The starting design was a 79-residue minibinder that rested two helices against ferrous iron transport protein A from the Terrabacteria group. All structures and binding outcomes described here came from computational prediction, not from measurement.

Target sequence: MNTTLDRLSPGETATVTALDVEGPQRRRLMDLGILPGTRIRADRSSPLGDPTAYLVRGSLLVLRRNHAGRIHVDRHQG

Starting binder sequence: STITFVINLNSPDKWDRLIDVVLEMQDIAFEKDSPELARKIRKAAAETKEAIERGEEKEVTVRDEDGLTFIVTVKRLGQ

Backbone model:
Amino acid sequence: MNTTLDRLSPGETATVTALDVEGPQRRRLMDLGILPGTRIRADRSSPLGDPTAYLVRGSLLVLRRNHAGRIHVDRHQG
Amino acid sequence: STITFVINLNSPDKWDRLIDVVLEMQDIAFEKDSPELARKIRKAAAETKEAIERGEEKEVTVRDEDGLTFIVTVKRLGQ
Repeated sequence: MNTTLDRLSPGETATVTALDVEGPQRRRLMDLGILPGTRIRADRSSPLGDPTAYLVRGSLLVLRRNHAGRIHVDRHQG
Repeated sequence: STITFVINLNSPDKWDRLIDVVLEMQDIAFEKDSPELARKIRKAAAETKEAIERGEEKEVTVRDEDGLTFIVTVKRLGQ
């Protein structure tokens, strides 16, 4: 249930609970639409498993694991 | 200045290419510290994904206020 965004498998959805980043990197994530309360779905990863594409409200964003691993989420149960 | 990306619908790697293209545009927007450009890129990325899903050729354009333009072209190319 509580985990980080990088641990979602393709197709899983979650709600963002916290951003464990500071300064400019925090702002960059927020500019991508990632805020506490944001609903997000893992879409697909590159062949090496990094980076990963995520869907937010019909928008697509791509995150590297080092950033996705600092985004705390409440994983939705299937 | 204009940066052009091509995604070939006939390539088995078209989805991996989409990921790389979006990441590159995002990195540029972050270097420019431009939330407006980042927002435009998110919308353009979704539009591009839909074109690939539907097998539709399309040109998706993103412009910022500083004159930087991204063109993402989804098209069928030969092998």

On binder helix 1, W15 and D16 lay against target R44 and P47, respectively, while L18, I19, V22 and L23 covered a largely nonpolar patch that included target P51, A53, L60 and V62. Binder Q26 hydrogen-bonded to the backbone of target V62, and binder F30 rested on target R28 and L32. Salt bridges joined binder D27 to target R64 and binder D33 to target R27. On helix 2, P35 and R42 reached the target helix at D31 and L32, while A45, A46 and K49 faced target strand residues L55, S59 and L60.

Each candidate was built on, and compared with, the template: the best design up to that point, initially the starting design.

## Candidate 1: P35M/K49D

The P35M/K49D variant was predicted to lose much of its affinity, and was discarded. No reliable bound structure emerged. In the template, binder P35 touched target D31, and the long K49 side chain lay across target L55 and L60. A short, charged aspartate would cover these leucines poorly, although P35M may also have contributed.

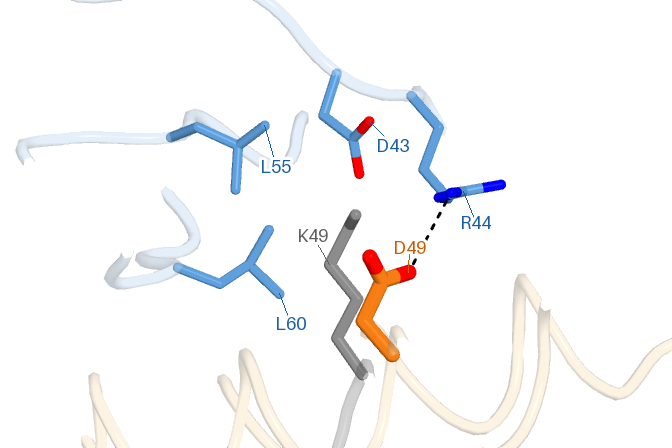
K49D near target D43, R44, L55 and L60, with the old side chain in gray, the new one in orange and target residues in blue. In every panel, a dashed line is a polar contact in that particular model; a bond that most other predictions lack is treated as absent in the text.

## Candidate 2: F30Y/A45Q

The F30Y/A45Q substitutions sharply reduced predicted affinity and were dropped. The binder could not be placed with confidence. Binder F30 had rested on target R28 and L32, and binder A45 on target L60. Both changes brought polar groups to leucine surfaces, and glutamine also needed more room, so either could have been responsible.

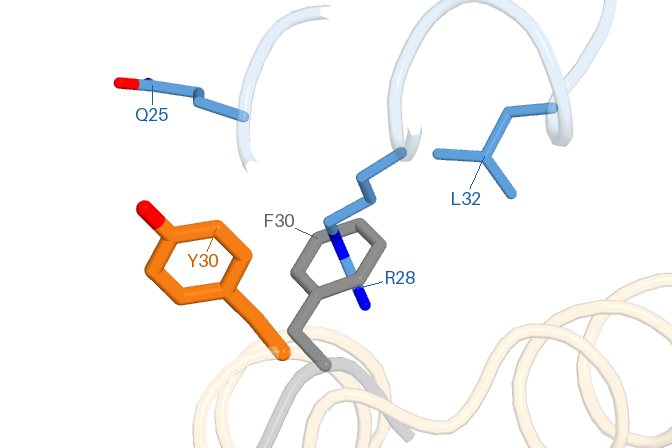
F30Y near target Q25, R28 and L32.

## Candidate 3: I19Y/D27M

The computed affinity conferred by I19Y/D27M trailed that of the template by a wide margin, and the template was kept. The binding mode was left uncertain. Binder I19 had nestled among target R44, S45, A53 and V62, where a tyrosine ring might not fit. Methionine at binder position 27 also lacked the charge needed for the salt bridge to target R64.

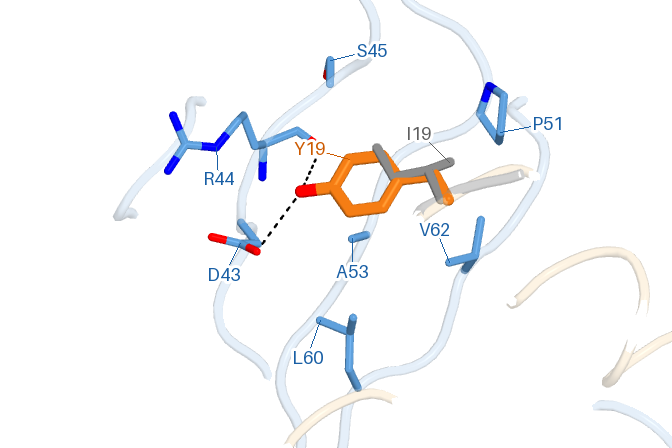
I19Y near target D43, R44, S45, P51, A53, L60 and V62.

## Candidate 4: L23D

The L23D variant was expected to lose affinity and was not retained. Binder L23, on helix 1, had contacted target P51, V62 and R64. Aspartate still touched V62 and formed a salt bridge with R64, but no longer reached P51, and binder R42 lost contact with target S59. The new ion pair apparently did not compensate for the lost nonpolar surface.

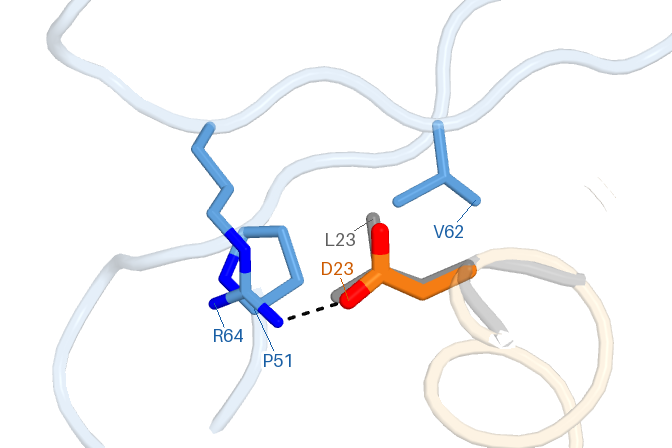
L23D near target P51, V62 and R64.

## Candidate 5: L23Q

The L23Q substitution reduced modelled affinity and was also set aside. Glutamine reached the same target residues as leucine, P51, V62 and R64, so lost contacts did not explain the decline. Together with L23D, this suggested that the position favored a hydrophobic side chain, perhaps because polar groups pay a price for shedding water beside valine and proline.

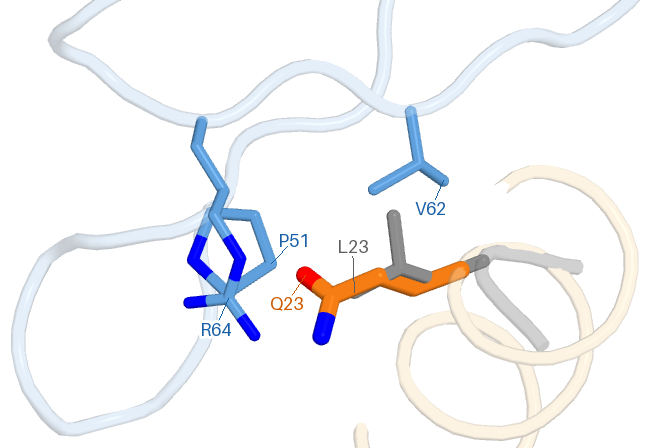
L23Q near target P51, V62 and R64.

## Candidate 6: F30Y/K49V

The affinity predicted for F30Y/K49V fell far below that of the template, which remained in place. No dependable complex was obtained. Tyrosine again added a hydroxyl to the ring facing target R28 and L32, while valine shortened the side chain spanning target L55 and L60. Both F30Y candidates had fared badly, but so had both replacements of binder K49, leaving the cause unresolved.

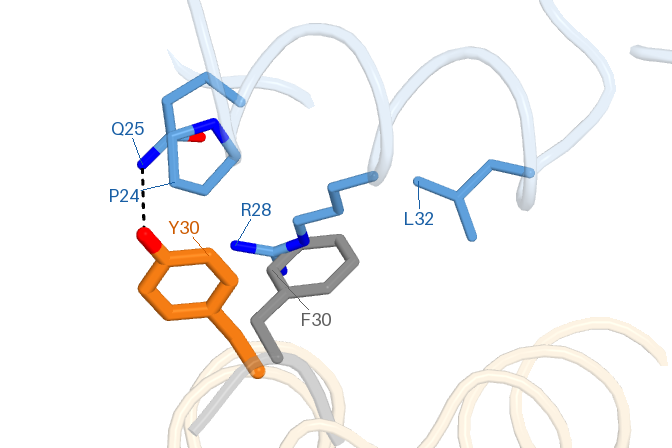
F30Y near target P24, Q25, R28 and L32.

## Candidate 7: V22I/D27M

The V22I/D27M variant was predicted to lose a great deal of affinity and was abandoned. Its position on the target was unresolved. V22I added just one carbon to a binder side chain touching target V62, whereas D27M removed the charge that paired with target R64. The latter, shared with candidate 3, was the likelier cause, although it was not tested alone.

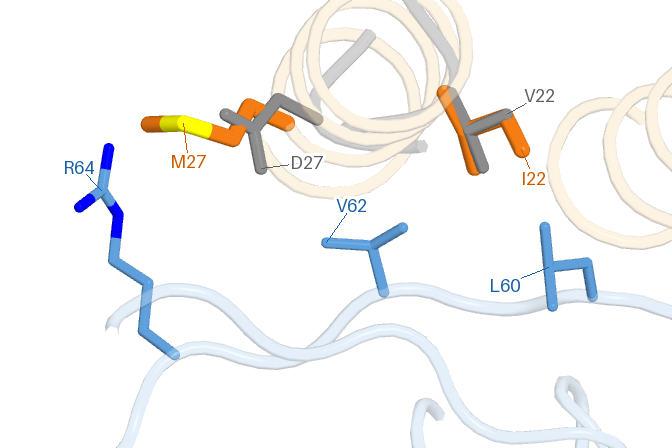
V22I and D27M near target L60, V62 and R64.

## Candidate 8: P35K/A46L

The P35K/A46L substitutions enhanced predicted affinity, and this candidate became the template. On binder helix 2, K35 kept proline's contact with target D31, while L46 extended alanine's contact with target S59 to G58. Binder R42 gained a main-chain hydrogen bond with target L60, and binder K49 shifted from target L55 toward D43. Less favorably, binder L18 drew away from target L60, and binder D33 approached the like-charged target D31. Fuller coverage by leucine and a positive charge near target D31 were both plausible benefits, but could not be separated.

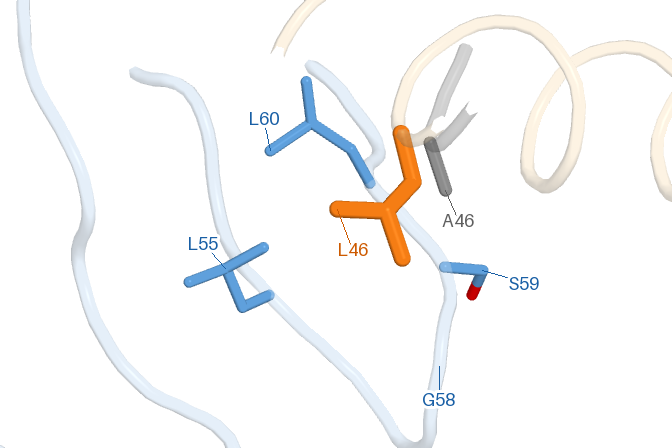
A46L near target L55, G58, S59 and L60.

## Candidate 9: L18V/F30S

The modelled affinity conferred by L18V/F30S trailed far behind that of the template, and neither change was kept. Binder L18 had only grazed target L60, and valine made no lasting contact. Binder S30 hydrogen-bonded to target R28 but gave up the aromatic ring's packing against R28 and L32. That was the more evident loss, although L18V might have disturbed the binder's own core.

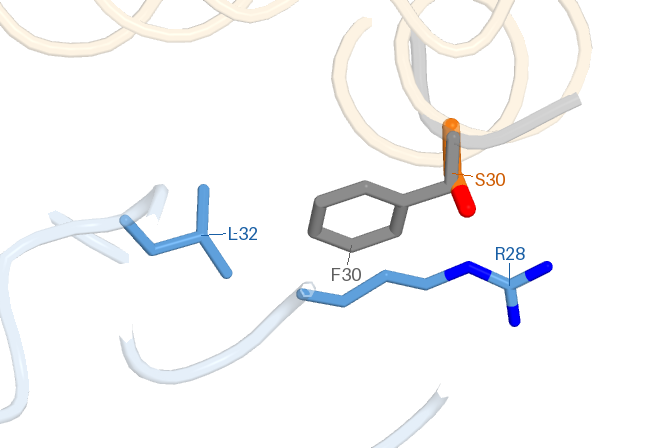
F30S near target R28 and L32.

## Candidate 10: R42S

The R42S variant was predicted to gain affinity and was adopted as the template. Binder R42 had hydrogen-bonded to the backbone of target D31 and L32 and lain against target L32, S59 and L61. Serine kept only the main-chain hydrogen bond with target L60, and binder D33 no longer sat close to target D31. The lost contacts did not explain the gain. Relief of that charge repulsion, or easier seating of helix 2 with a small side chain, may have helped.

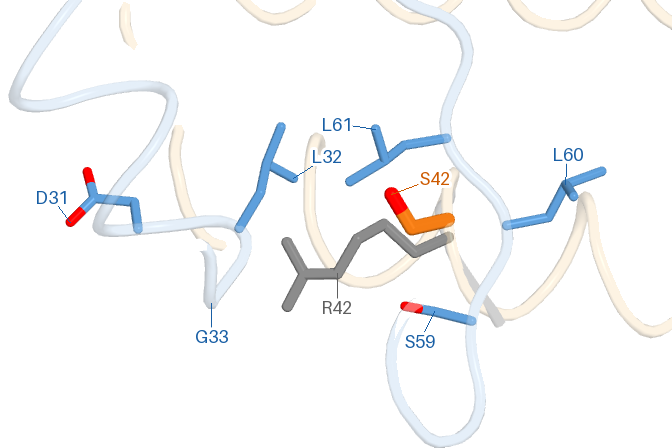
R42S near target D31, L32, G33, S59, L60 and L61.

## Candidate 11: F30E/S42H

The F30E/S42H substitutions reduced computed affinity and were not carried forward. Binder E30 formed a salt bridge with target R28 and a hydrogen bond with Q25, but lost phenylalanine's contact with L32. Binder H42 kept the main-chain bond and added packing against target L32, L60 and L61, while binder I19 lost target V62. The decline was consistent with a preference for a nonpolar ring at position 30, a small residue at 42, or both.

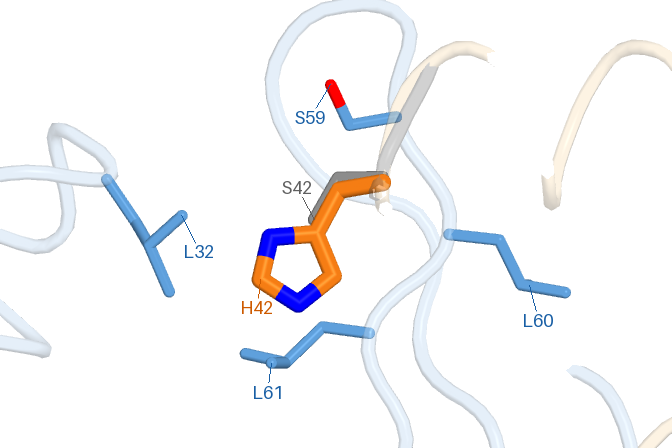
S42H near target L32, S59, L60 and L61.

## Candidate 12: L18V/V22E

The affinity expected from L18V/V22E was far below that of the template, so the pair was discarded. No credible bound arrangement was found. Binder V22 had sat against target V62, and glutamate would have brought a charge to this hydrophobic contact. Binder L18 only brushed target L60, but L18V had now appeared in two large losses and could not be excluded as a cause.

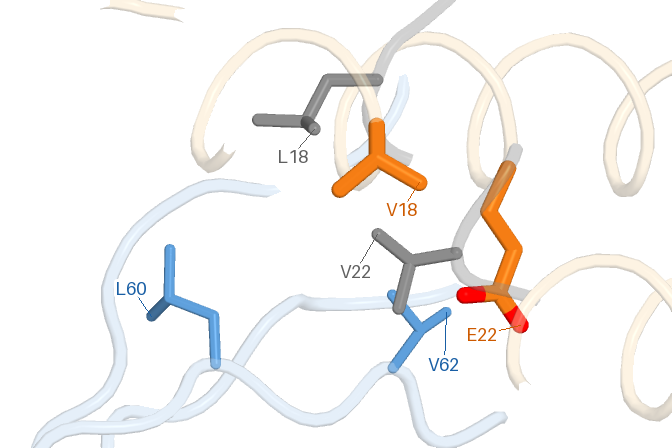
V22E and L18V near target L60 and V62.

## Candidate 13: V22I/R39I

The V22I/R39I variant was predicted to keep about the same affinity, and the template was unchanged. Binder I22 touched target V62 as valine had. On helix 2, I39 exchanged arginine's hydrogen bond to the target D31 backbone for glancing contact with D31 and L32, while binder K35 gained a salt bridge with D31. These effects may have cancelled. The apparent tolerance of V22I pointed further toward D27M in candidate 7.

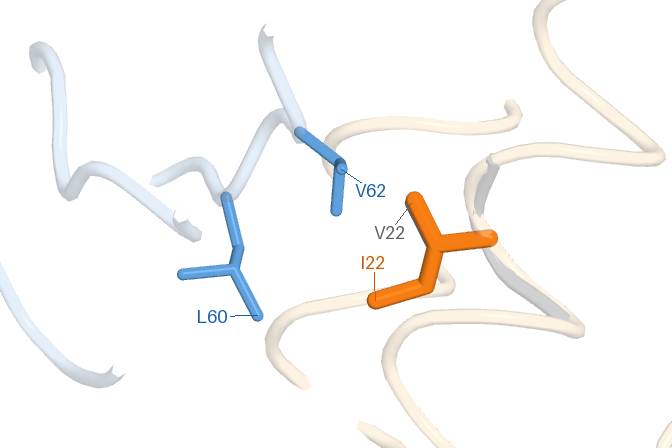
V22I near target L60 and V62.

## Candidate 14: I19L

The I19L substitution was essentially neutral with respect to predicted affinity and was not adopted. Leucine preserved contacts with target S45, P51 and V62 and traded R44 for S46. Binder L23 gained contact with target P51, while binder Q26 lost its packing against target V62. The site thus appeared to accept either branching pattern in an aliphatic side chain of this size.

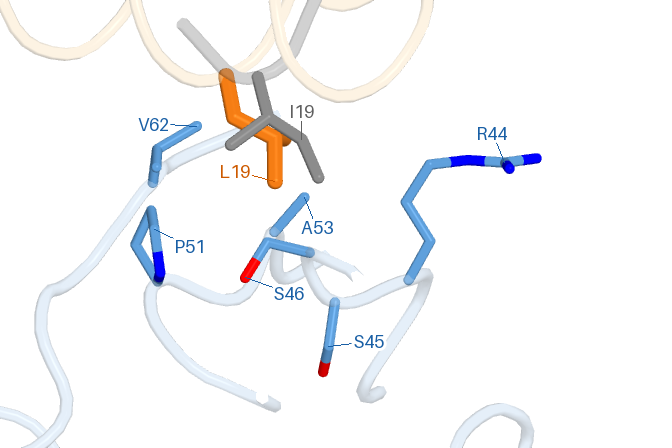
I19L near target R44, S45, S46, P51, A53 and V62.

## Candidate 15: W15R/A38I

The computed affinity conferred by W15R/A38I exceeded that of the template, which this candidate replaced. Binder A38, on helix 2, had hardly reached target L32, whereas isoleucine settled against both D31 and L32. On helix 1, R15 lay along target R44 as tryptophan had. Binder D16 gained a salt bridge with target R44, and binder K49 regained target L55. Filling the space beside L32 and forming the new ion pair were both plausible contributions, but neither substitution was tested alone.

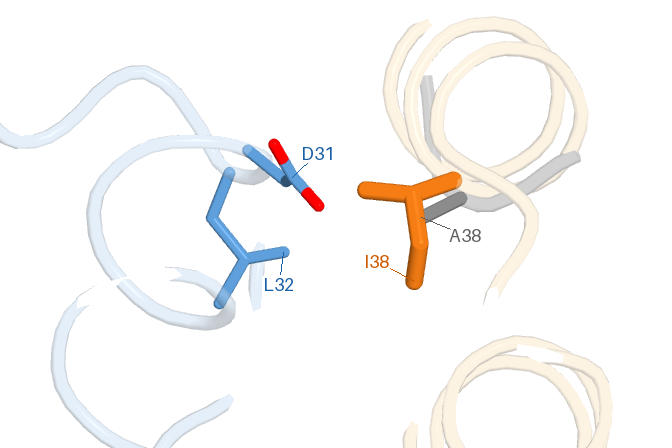
A38I near target D31 and L32.

## Candidate 16: D27N/L46V

The D27N/L46V variant was expected to lose affinity and was not kept. Uncharged binder N27 lost the salt bridge with target R64 and made no persistent contact. Binder V46 still touched target G58 and S59 and added L60, but binder L23 and K49 lost target R64 and L55, respectively. As with D27M, the missing negative charge was a likely cause, though L46V may have shared in the decline.

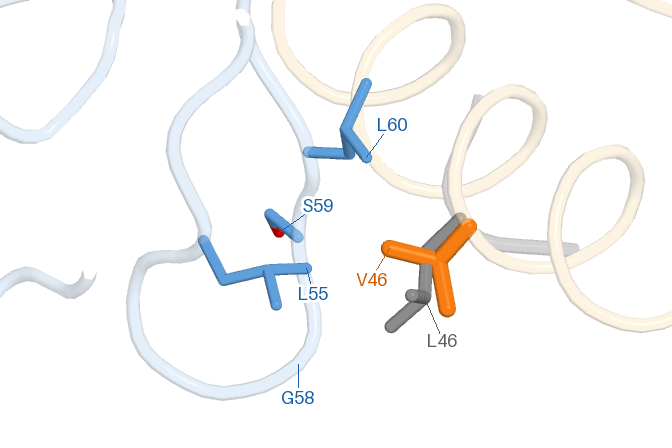
L46V near target L55, G58, S59 and L60.

## Candidate 17: K43H/A45I

The K43H/A45I substitutions greatly reduced predicted affinity and were discarded. Binder K43 had skimmed target G58 and S59, and histidine made no sustained contact. Binder I45 still touched target L60, but binder S42 lost its main-chain bond to L60, L46 lost target S59, and Q26 lost its packing against target V62. Extra bulk at position 45 may have lifted helix 2 off the target strand, a reading that also fitted A45Q, although neither change was isolated.

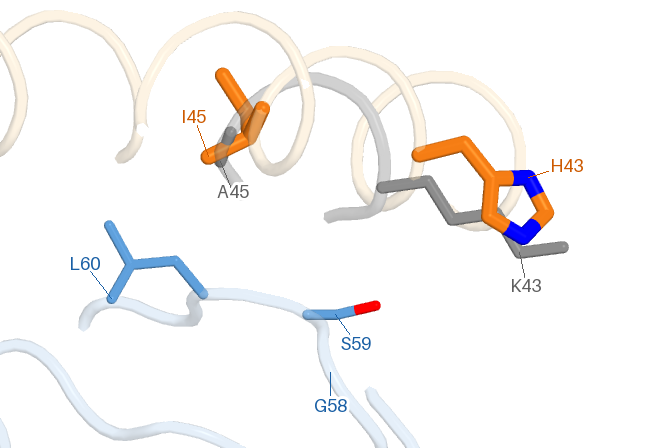
A45I and K43H near target G58, S59 and L60.

## The best design and the target's preferences

The best design was candidate 15, which carried W15R/P35K/A38I/R42S/A46L. It had a confidently modelled interface and was predicted to bind far better than the starting design.

Final binder sequence: STITFVINLNSPDKRDRLIDVVLEMQDIAFEKDSKELIRKISKAALETKEAIERGEEKEVTVRDEDGLTFIVTVKRLGQ

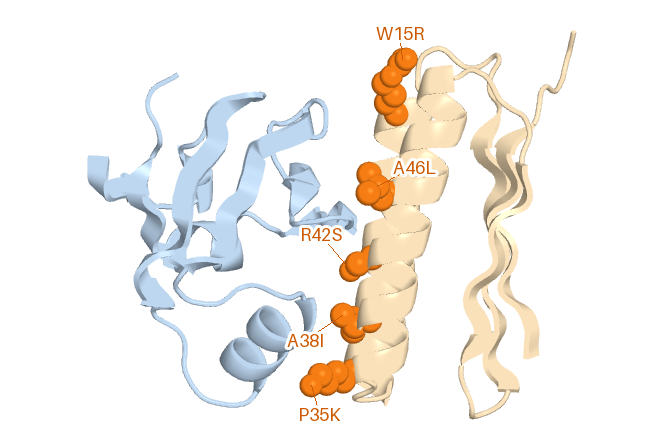
The whole final complex, with the target in pale blue, the binder in pale orange and the side chains that differ from the start as orange spheres.

The predictions favored a hydrophobic center on binder helix 1: isoleucine or leucine at 19, valine or isoleucine at 22 and leucine at 23 around target V62, with phenylalanine at 30 against target R28 and L32. Binder Q26 added a hydrogen bond to the target V62 backbone. Around this center, binder D16, D27 and D33 paired with target R44, R64 and R27, respectively, though only D27 was varied.

On helix 2, the predictions favored small residues at 42 and 45, where serine and alanine lay close to target L60. The best design flanked them with larger hydrophobic residues, I38 against target L32 and L46 against target G58 and S59. Binder K35 touched target D31, and binder K49 lay across target L55 and L60 while forming a salt bridge with D43.

The clearest change to avoid was a polar residue at binder position 23. On evidence from paired substitutions, the predictions also disfavored removing the charge at 27, replacing F30 or K49, shortening L18, placing tyrosine at 19 or glutamate at 22, and enlarging A45. New polar contacts did not appear to make up for lost hydrophobic packing.